# Editing a nanobody against a YCII-related domain protein

The target is a YCII-related domain-containing protein from a Rhodospirillaceae bacterium. The site is a helical surface formed by target residues between Lys19 and Lys33 and between Asp73 and Glu83, with a mixture of nonpolar, polar and charged side chains.

Target sequence: MRYALVRRDRPGREEQRAKLQPAHVAYQEPFLKLMVYGGGLVKEGIDISSDVDIRDITGNVIVFEADRKTVEDFHRNDPYTLENMFEFAIIEPVWQRVPDPDAD

The binder is a 116-residue nanobody, numbered sequentially rather than by an antibody scheme.

Starting sequence: EVQLVESGGGLVQAGGSLGLSCSASGLVSSIFFTGWYRQAPGKQREFVARITRDGSTDYADTVKGRFTISRDNAKNTVYLQMNSLKPEDTAVYYCSSLDKEPKFYWGQGTLVTVSS

Backbone model:
Amino acid sequence: MRYALVRRDRPGREEQRAKLQPAHVAYQEPFLKLMVYGGGLVKEGIDISSDVDIRDITGNVIVFEADRKTVEDFHRNDPYTLENMFEFAIIEPVWQRVPDPDAD
Amino acid sequence: EVQLVESGGGLVQAGGSLGLSCSASGLVSSIFFTGWYRQAPGKQREFVARITRDGSTDYADTVKGRFTISRDNAKNTVYLQMNSLKPEDTAVYYCSSLDKEPKFYWGQGTLVTVSS
Repeated sequence: MRYALVRRDRPGREEQRAKLQPAHVAYQEPFLKLMVYGGGLVKEGIDISSDVDIRDITGNVIVFEADRKTVEDFHRNDPYTLENMFEFAIIEPVWQRVPDPDAD
Repeated sequence: EVQLVESGGGLVQAGGSLGLSCSASGLVSSIFFTGWYRQAPGKQREFVARITRDGSTDYADTVKGRFTISRDNAKNTVYLQMNSLKPEDTAVYYCSSLDKEPKFYWGQGTLVTVSS
């Protein structure tokens, strides 16, 4: 089953995100194989053709190939979540149409 | 500051079992998770298993179903039960914790040798 996790940072959390990024990167590593899509939400007008400054990231969107409990556990135990960085999180099942989820 | 001490390593026959423990001392209240990594000679250190603050567990695919991580909060100790051991499990096993600074803490390592 596919689930989307969408999270938005609380206002003013740029330095907190930068501080916690190494912990988040270490935390997410065993879950990467379950992520069929993942990306950072960015401020308007940011050039995304090269590396994005961590301080310009305002949240994320991830689509998992996993059950709801796995996605809930991922979110709940994330260092970002444990330090109250997000103002909200959405976990919902996804019917993916594009790109075709079964394509080669 | 956190101090981690591993124990339980040794020599074991293929198909056998071994239990490792990791005792933590110091300022343990800000730990996000504790886990086990291993490093074979000439290879990069690799993730094995971890247990999070709420008790959720994660495993590398190579050990899933054979290894079990658990925790005794009263003793500040994390355990790794290793069953159905294979020669490719031979490595130095390191306990590691990550805190909110963030900072990684590492134990001294304990050698596990699995003979065929």

All structures and binding effects here are computed predictions, not experimental findings. Each variant is made from the best design so far, called the parent, and compared with it.

1. Computationally, the binder carrying F32L/R50N/S56T/F104I binds far less well than the parent. In the parent, CDR1 Phe32 lies against target Leu20, Ala23, Pro79, Leu82 and Glu83, and CDR3 Phe104 against target Ala26. In CDR2, Arg50 hydrogen-bonds to the target backbone at Ala26 and Tyr27, and Ser56 to target Asn77. The variant has no reliable bound structure. Losing aromatic surface may contribute, but the edits cannot be judged separately.

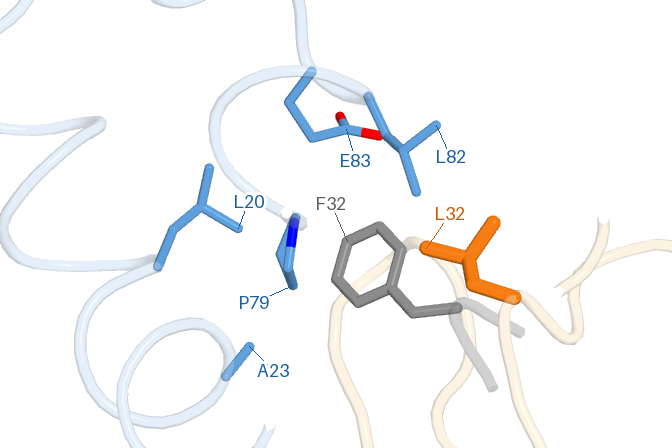
F32L overlaid on the parent's pose near target Leu20, Ala23, Pro79, Leu82 and Glu83, with the old side chain gray, the new one orange and target residues blue. These views use one predicted model apiece and draw its polar contacts as dashes; a bond that most other predictions lack is treated as absent in the text.

2. For R53S/S56G, the predicted change in binding is a large decrease. Both positions are in CDR2, where Arg53 only grazes target Asn77 and Leu82, while Ser56 hydrogen-bonds to Asn77. Glycine has no hydroxyl to offer and may loosen the loop, but the variant cannot be placed confidently, and either edit could be responsible.

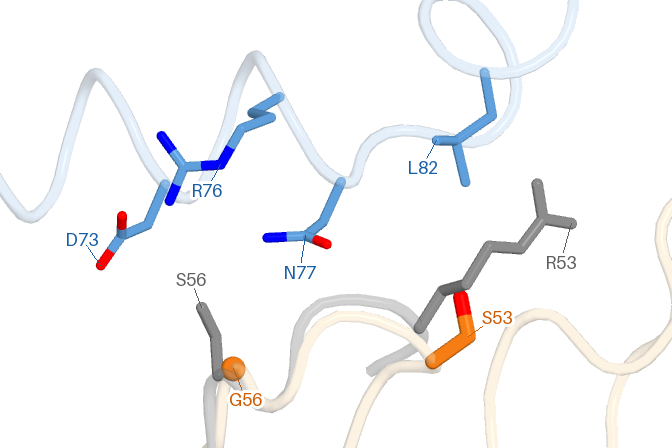
R53S/S56G overlaid on the parent's pose near target Asp73, Arg76, Asn77 and Leu82.

3. The binder with L98M is predicted to underperform the parent by a wide margin. Leu98 in CDR3 rests on target Ala23, and with methionine no dependable pose emerges. Both side chains are hydrophobic, so shape is the likelier issue: a longer, more flexible chain may fit poorly against this small alanine.

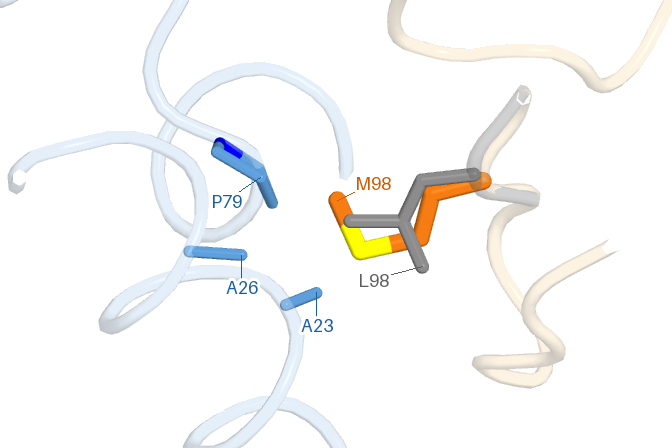
L98M beside target Ala23, Ala26 and Pro79.

4. After F33Y, modelled binding deteriorates sharply. Phe33 in CDR1 sits against target Ala26 and Tyr27, while the variant's contacts are uncertain. Tyrosine adds only a hydroxyl, which suggests that the ring's tip has little room or no suitable partner for a polar group.

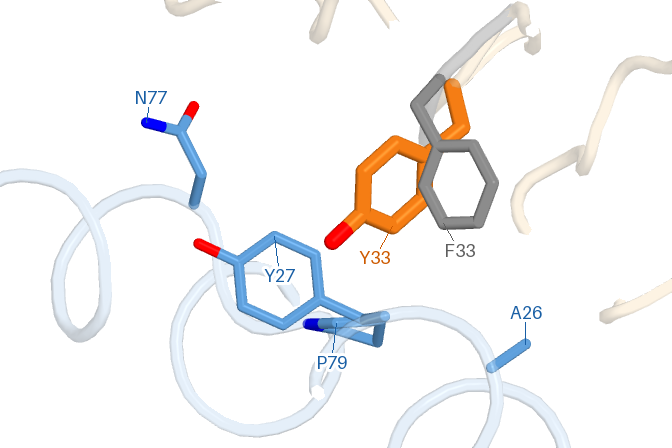
F33Y superimposed on the parent's pose with target Ala26, Tyr27, Asn77 and Pro79.

5. The calculations indicate that K100T strongly disfavors complex formation. Lys100 in CDR3 lies along target Glu83, and the threonine variant gives no trustworthy complex. Lysine's reach and positive charge may both help beside a glutamate, although the parent shows no salt bridge there.

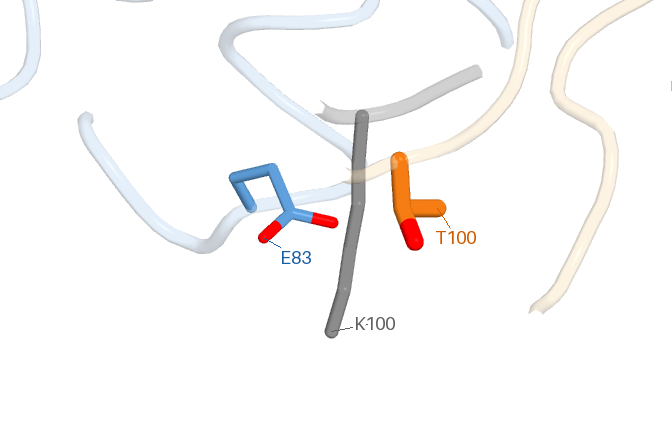
K100T overlaid on the parent's pose beside target Glu83.

6. Computationally, the binder carrying K100G compares unfavorably with the parent. Glycine removes the side chain that meets target Glu83, and the binding geometry is again unresolved. Both replacements point to a preference for lysine, but the contacts do not explain why glycine costs less than threonine.

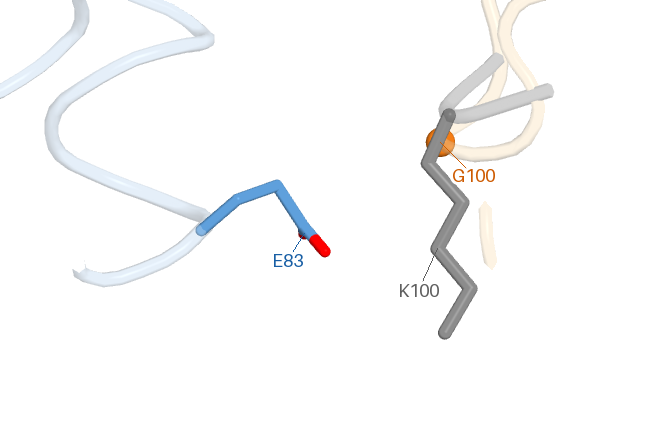
K100G superimposed on the parent's pose next to target Glu83.

7. For D58L, the predicted change in binding is an increase. This CDR2 position contacts target Pro30 and Phe31 both before and after the edit. Those nonpolar rings offer a carboxylate little in exchange for the water it sheds, so leucine probably makes the same contact at lower cost. D58L is carried forward.

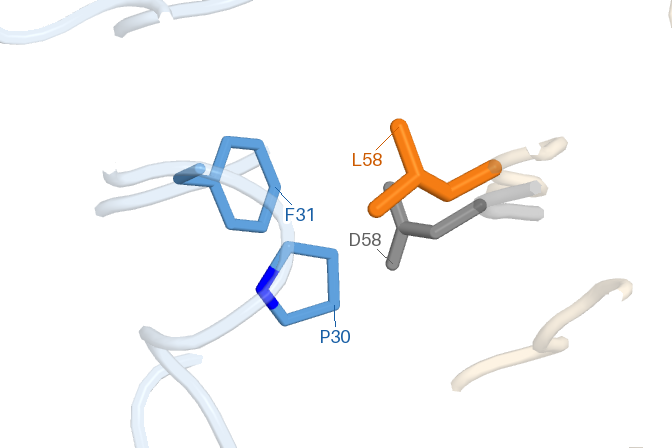
D58L beside target Pro30 and Phe31.

8. The binder with R50W/F104V is expected to fall far short of the parent. In this parent, Arg50 hydrogen-bonds to the backbone of target Tyr27 and leans on Tyr27 and Pro30, while binder Phe104 covers target Ala26. No convincing pose is found for the variant. A rigid indole could crowd the first spot, or valine could underfill the second.

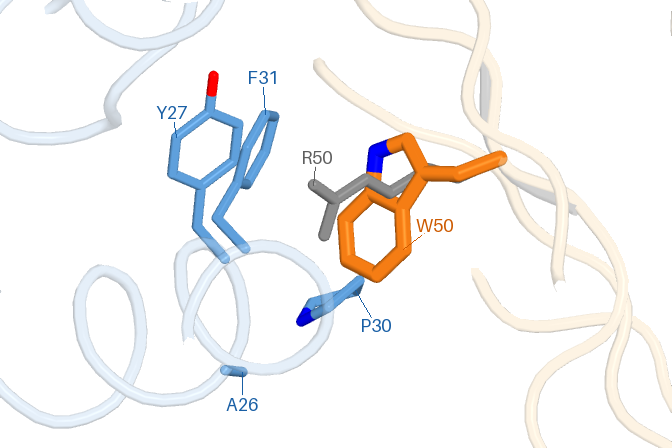
R50W overlaid on the parent's pose near target Ala26, Tyr27, Pro30 and Phe31.

9. After R50Q/T52N, modelled binding improves. Gln50 gives up arginine's backbone hydrogen bond and only brushes target Tyr27, Pro30 and Phe31. Asn52, also in CDR2, stays against target Asn77 but loses threonine's hydrogen bond to it. Meanwhile, binder Asp54 gains packing and a backbone hydrogen bond with Asn77, so the benefit may come from the loop settling differently. Neither edit is tested alone, and both join the parent.

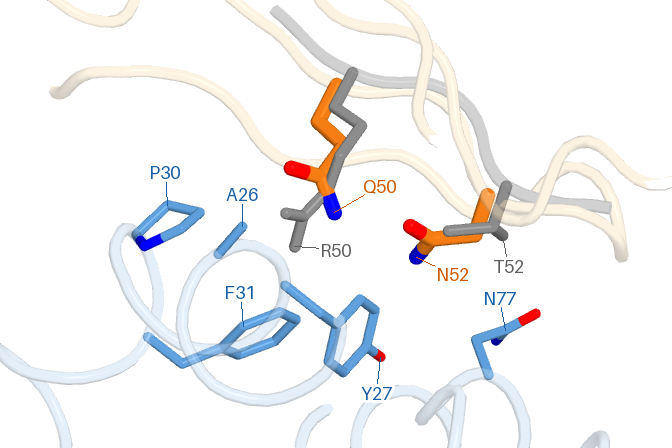
R50Q/T52N with target Ala26, Tyr27, Pro30, Phe31 and Asn77.

10. The calculations indicate that F32A/D54K works heavily against complex formation. Alanine removes the ring that spans target Leu20, Ala23, Pro79, Leu82 and Glu83. Lysine reverses the charge of CDR2 Asp54, which forms a salt bridge with target Arg76 and hydrogen-bonds to Asn77. Lost packing and charge repulsion are both plausible causes, with no reliable structure to decide between them.

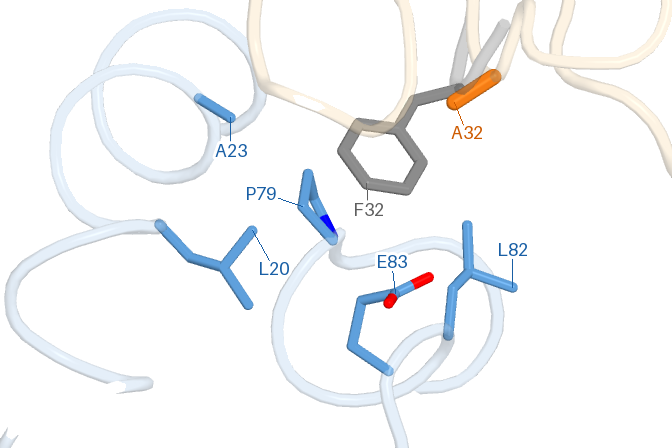
F32A overlaid on the parent's pose with target Leu20, Ala23, Pro79, Leu82 and Glu83.

11. Computationally, the binder carrying D54Q binds much less favorably than the parent. Asp54 has mixed surroundings: it pairs with target Arg76 and bonds to Asn77, but also sits near the like charge of target Asp73. Glutamine removes the charge and lengthens the side chain, leaving the pose uncertain. It may forfeit the salt bridge while also crowding the loop's approach to Asn77.

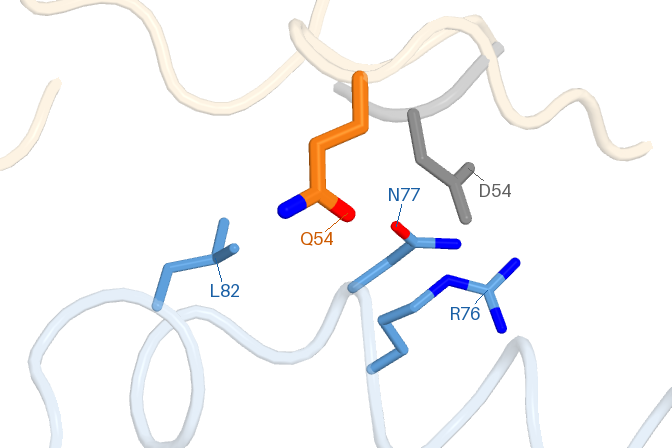
D54Q beside target Arg76, Asn77 and Leu82.

12. For L58V, predicted binding increases. Valine keeps leucine's contacts with target Pro30 and Phe31, while Pro102 in CDR3 loses its contact with target Pro22. The compact, beta-branched side chain may suit the local backbone better, though the contacts alone do not account for the gain. The parent now carries Val58.

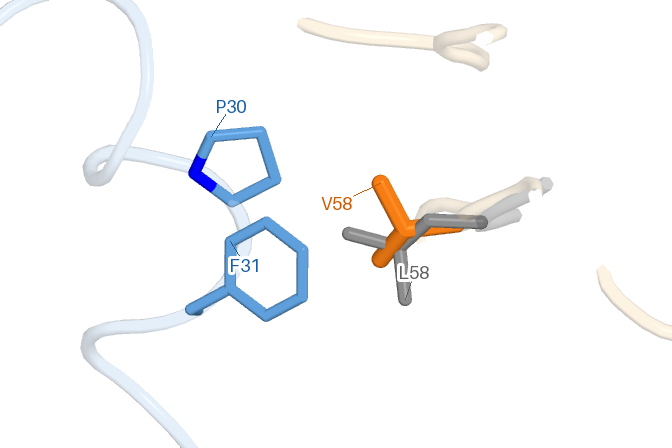
L58V beside target Pro30 and Phe31.

13. The binder with S56G is predicted to underperform the parent. Ser56 touches target Asp73 and hydrogen-bonds to Asn77, whereas Gly56 makes no consistent target contact. Binder Pro102 regains target Pro22, but this apparently does not offset losing the serine in this version of CDR2.

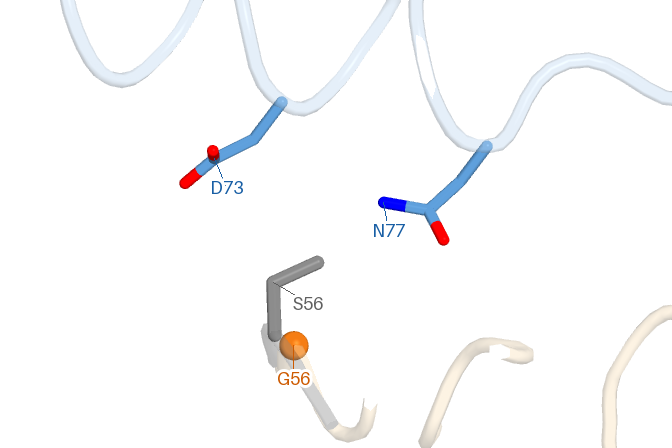
S56G beside target Asp73 and Asn77.

14. After E101G, modelled binding deteriorates greatly. Glu101 in CDR3 makes only glancing contact with target Lys19, and the variant cannot be positioned with confidence. So light a contact hardly explains the result. Glycine may make the loop too flexible, or remove a useful longer-range attraction to the lysine.

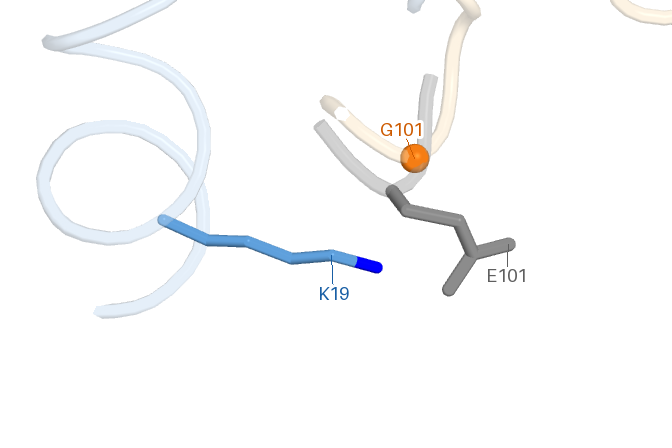
E101G overlaid on the parent's pose beside target Lys19.

15. The calculations indicate that F32W/D54G/S56G/L98V favors complex formation. Trp32 presents a larger ring to the same target patch as phenylalanine, and Val98 keeps the contact with target Ala23. Gly54 retains the backbone hydrogen bond to target Asn77 but loses aspartate's other interactions, including both the Arg76 salt bridge and the repulsion from Asp73. Gly56 loses serine's bond to Asn77 and only skims Asp73. Elsewhere, binder Gln50 gains a hydrogen bond to the target Tyr27 backbone, Asn52 gains one to target Asp73, and Phe104 reaches target Pro22. S56G alone is predicted to hurt, so its companions presumably offset or remove that cost, but none can be given the credit. All four edits are carried forward.

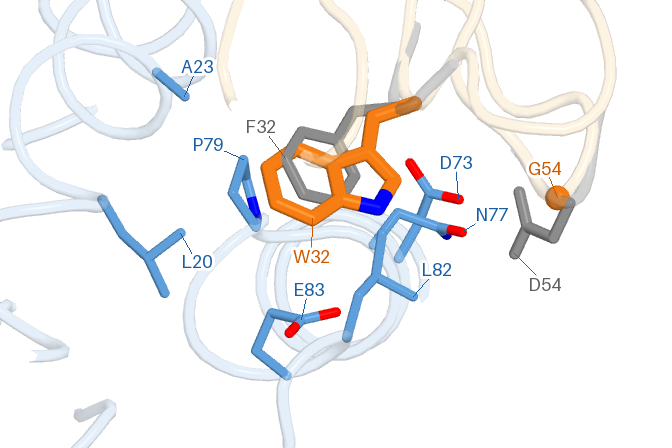
F32W and D54G with target Leu20, Ala23, Asp73, Asn77, Pro79, Leu82 and Glu83.

16. Computationally, the binder carrying F33R compares very unfavorably with the parent. A flexible, charged side chain replaces the ring lying against target Ala26 and Tyr27, and no secure binding mode results. As with tyrosine, the likely problem is a polar group in a place suited to nonpolar packing.

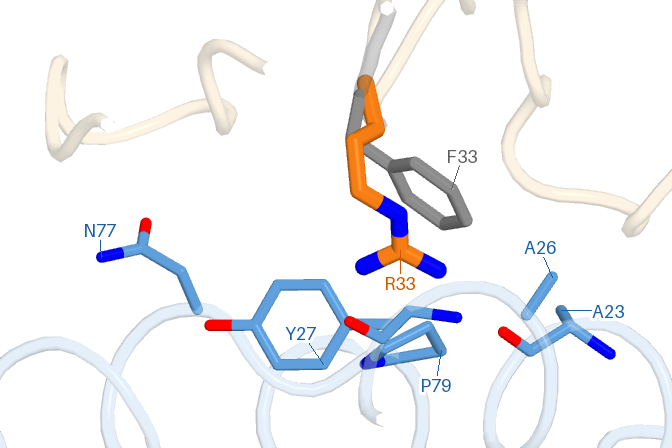
F33R overlaid on the parent's pose near target Ala23, Ala26, Tyr27, Asn77 and Pro79.

17. For N52R, the predicted change in binding is a decrease. Asn52 hydrogen-bonds to target Asp73 and rests against Asn77. Arginine keeps the Asn77 contact, forms a salt bridge with Asp73, and adds packing and a hydrogen bond with target Tyr27. However, binder Gly54 loses its backbone bond to Asn77, suggesting that the long side chain earns its new contacts by displacing the loop.

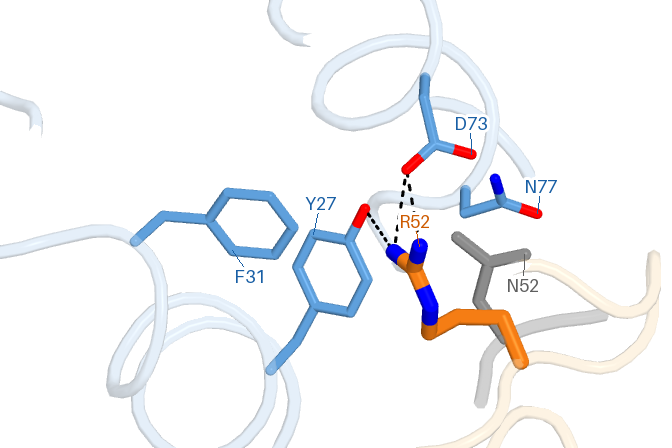
N52R with target Tyr27, Phe31, Asp73 and Asn77.

18. The binder with F33N/G56I is expected to trail the parent by a long way. Asparagine removes the aromatic surface facing target Ala26 and Tyr27, and isoleucine adds bulk where glycine just reaches target Asp73. The variant's own contacts cannot be assigned reliably. The result agrees with the other Phe33 replacements, but Ile56 could also contribute.

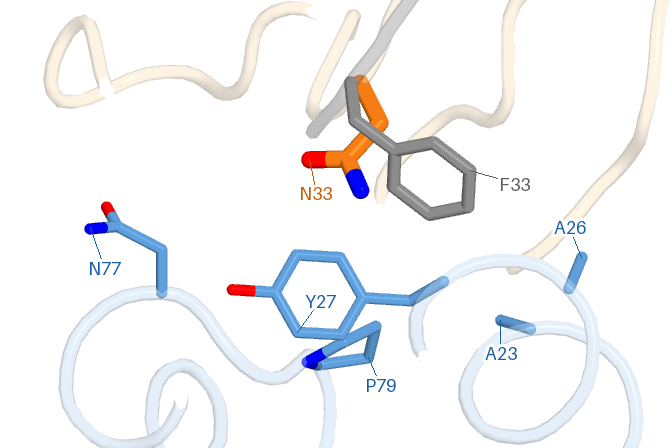
F33N superimposed on the parent's pose near target Ala23, Ala26, Tyr27, Asn77 and Pro79.

19. After N52P, modelled binding remains comparable. Proline loses the hydrogen bond to target Asp73 but fits against Tyr27 and Asn77, and binder Gly55 gains a backbone hydrogen bond to Asn77. The gains and the loss appear to cancel, and the parent keeps Asn52.

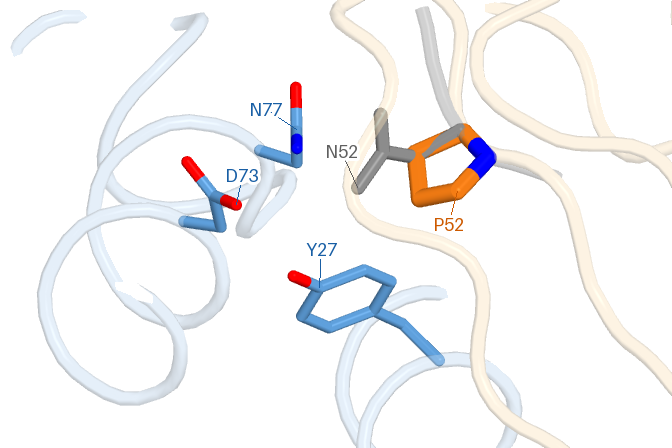
N52P with target Tyr27, Asp73 and Asn77.

The best design overall is variant 15, which differs from the start by F32W/R50Q/T52N/D54G/S56G/D58V/L98V. It is predicted to bind far better than the starting nanobody, and its interface is modelled with confidence.

Final sequence: EVQLVESGGGLVQAGGSLGLSCSASGLVSSIWFTGWYRQAPGKQREFVAQINRGGGTVYADTVKGRFTISRDNAKNTVYLQMNSLKPEDTAVYYCSSVDKEPKFYWGQGTLVTVSS

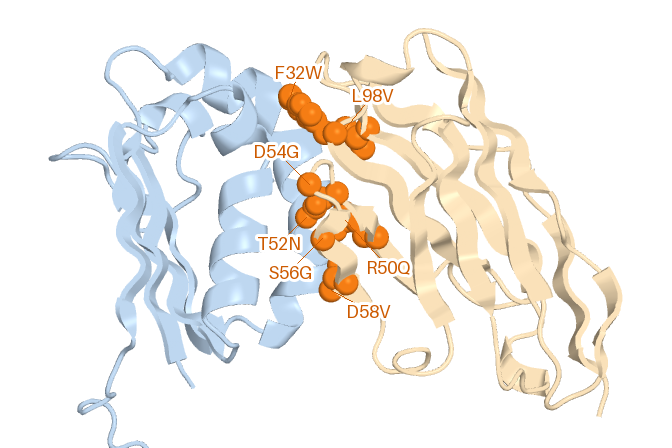
The final complex, with the target pale blue, the binder pale orange and side chains that differ from the start as orange spheres.

The predictions favor a binder built around aromatic packing from CDR1. Position 32 suits a large ring, here tryptophan, spanning target Leu20, Ala23, Pro79, Leu82 and Glu83, and position 33 favors phenylalanine against target Ala26 and Tyr27. Nonpolar contacts extend outward from there: Val58 on target Pro30 and Phe31, framework Phe47 on Pro30, Val98 on Ala23, Pro102 on Lys19 and Ala23, and Phe104 on Pro22 and Ala26. Only position 58 has gains isolated by single edits, with valine ahead of leucine and leucine ahead of aspartate.

For polar contacts, the predictions favor a CDR2 whose backbone can reach target Asn77, as it does at Gly54. Gln50 bonds to the target Tyr27 backbone and Asn52 to target Asp73, though proline serves about as well at 52. Target Lys33 is met by the binder's Tyr59 backbone and an Asp61 salt bridge, and target Lys19 by the Glu101 backbone.

The predictions argue against polar or charged replacements for binder Phe33, methionine at 98, arginine at 52, glutamine at 54, and trimming Lys100 or Glu101. The glycines at 54 and 56 are supported only in combination with Trp32 and Val98, so those edits are best treated as a set.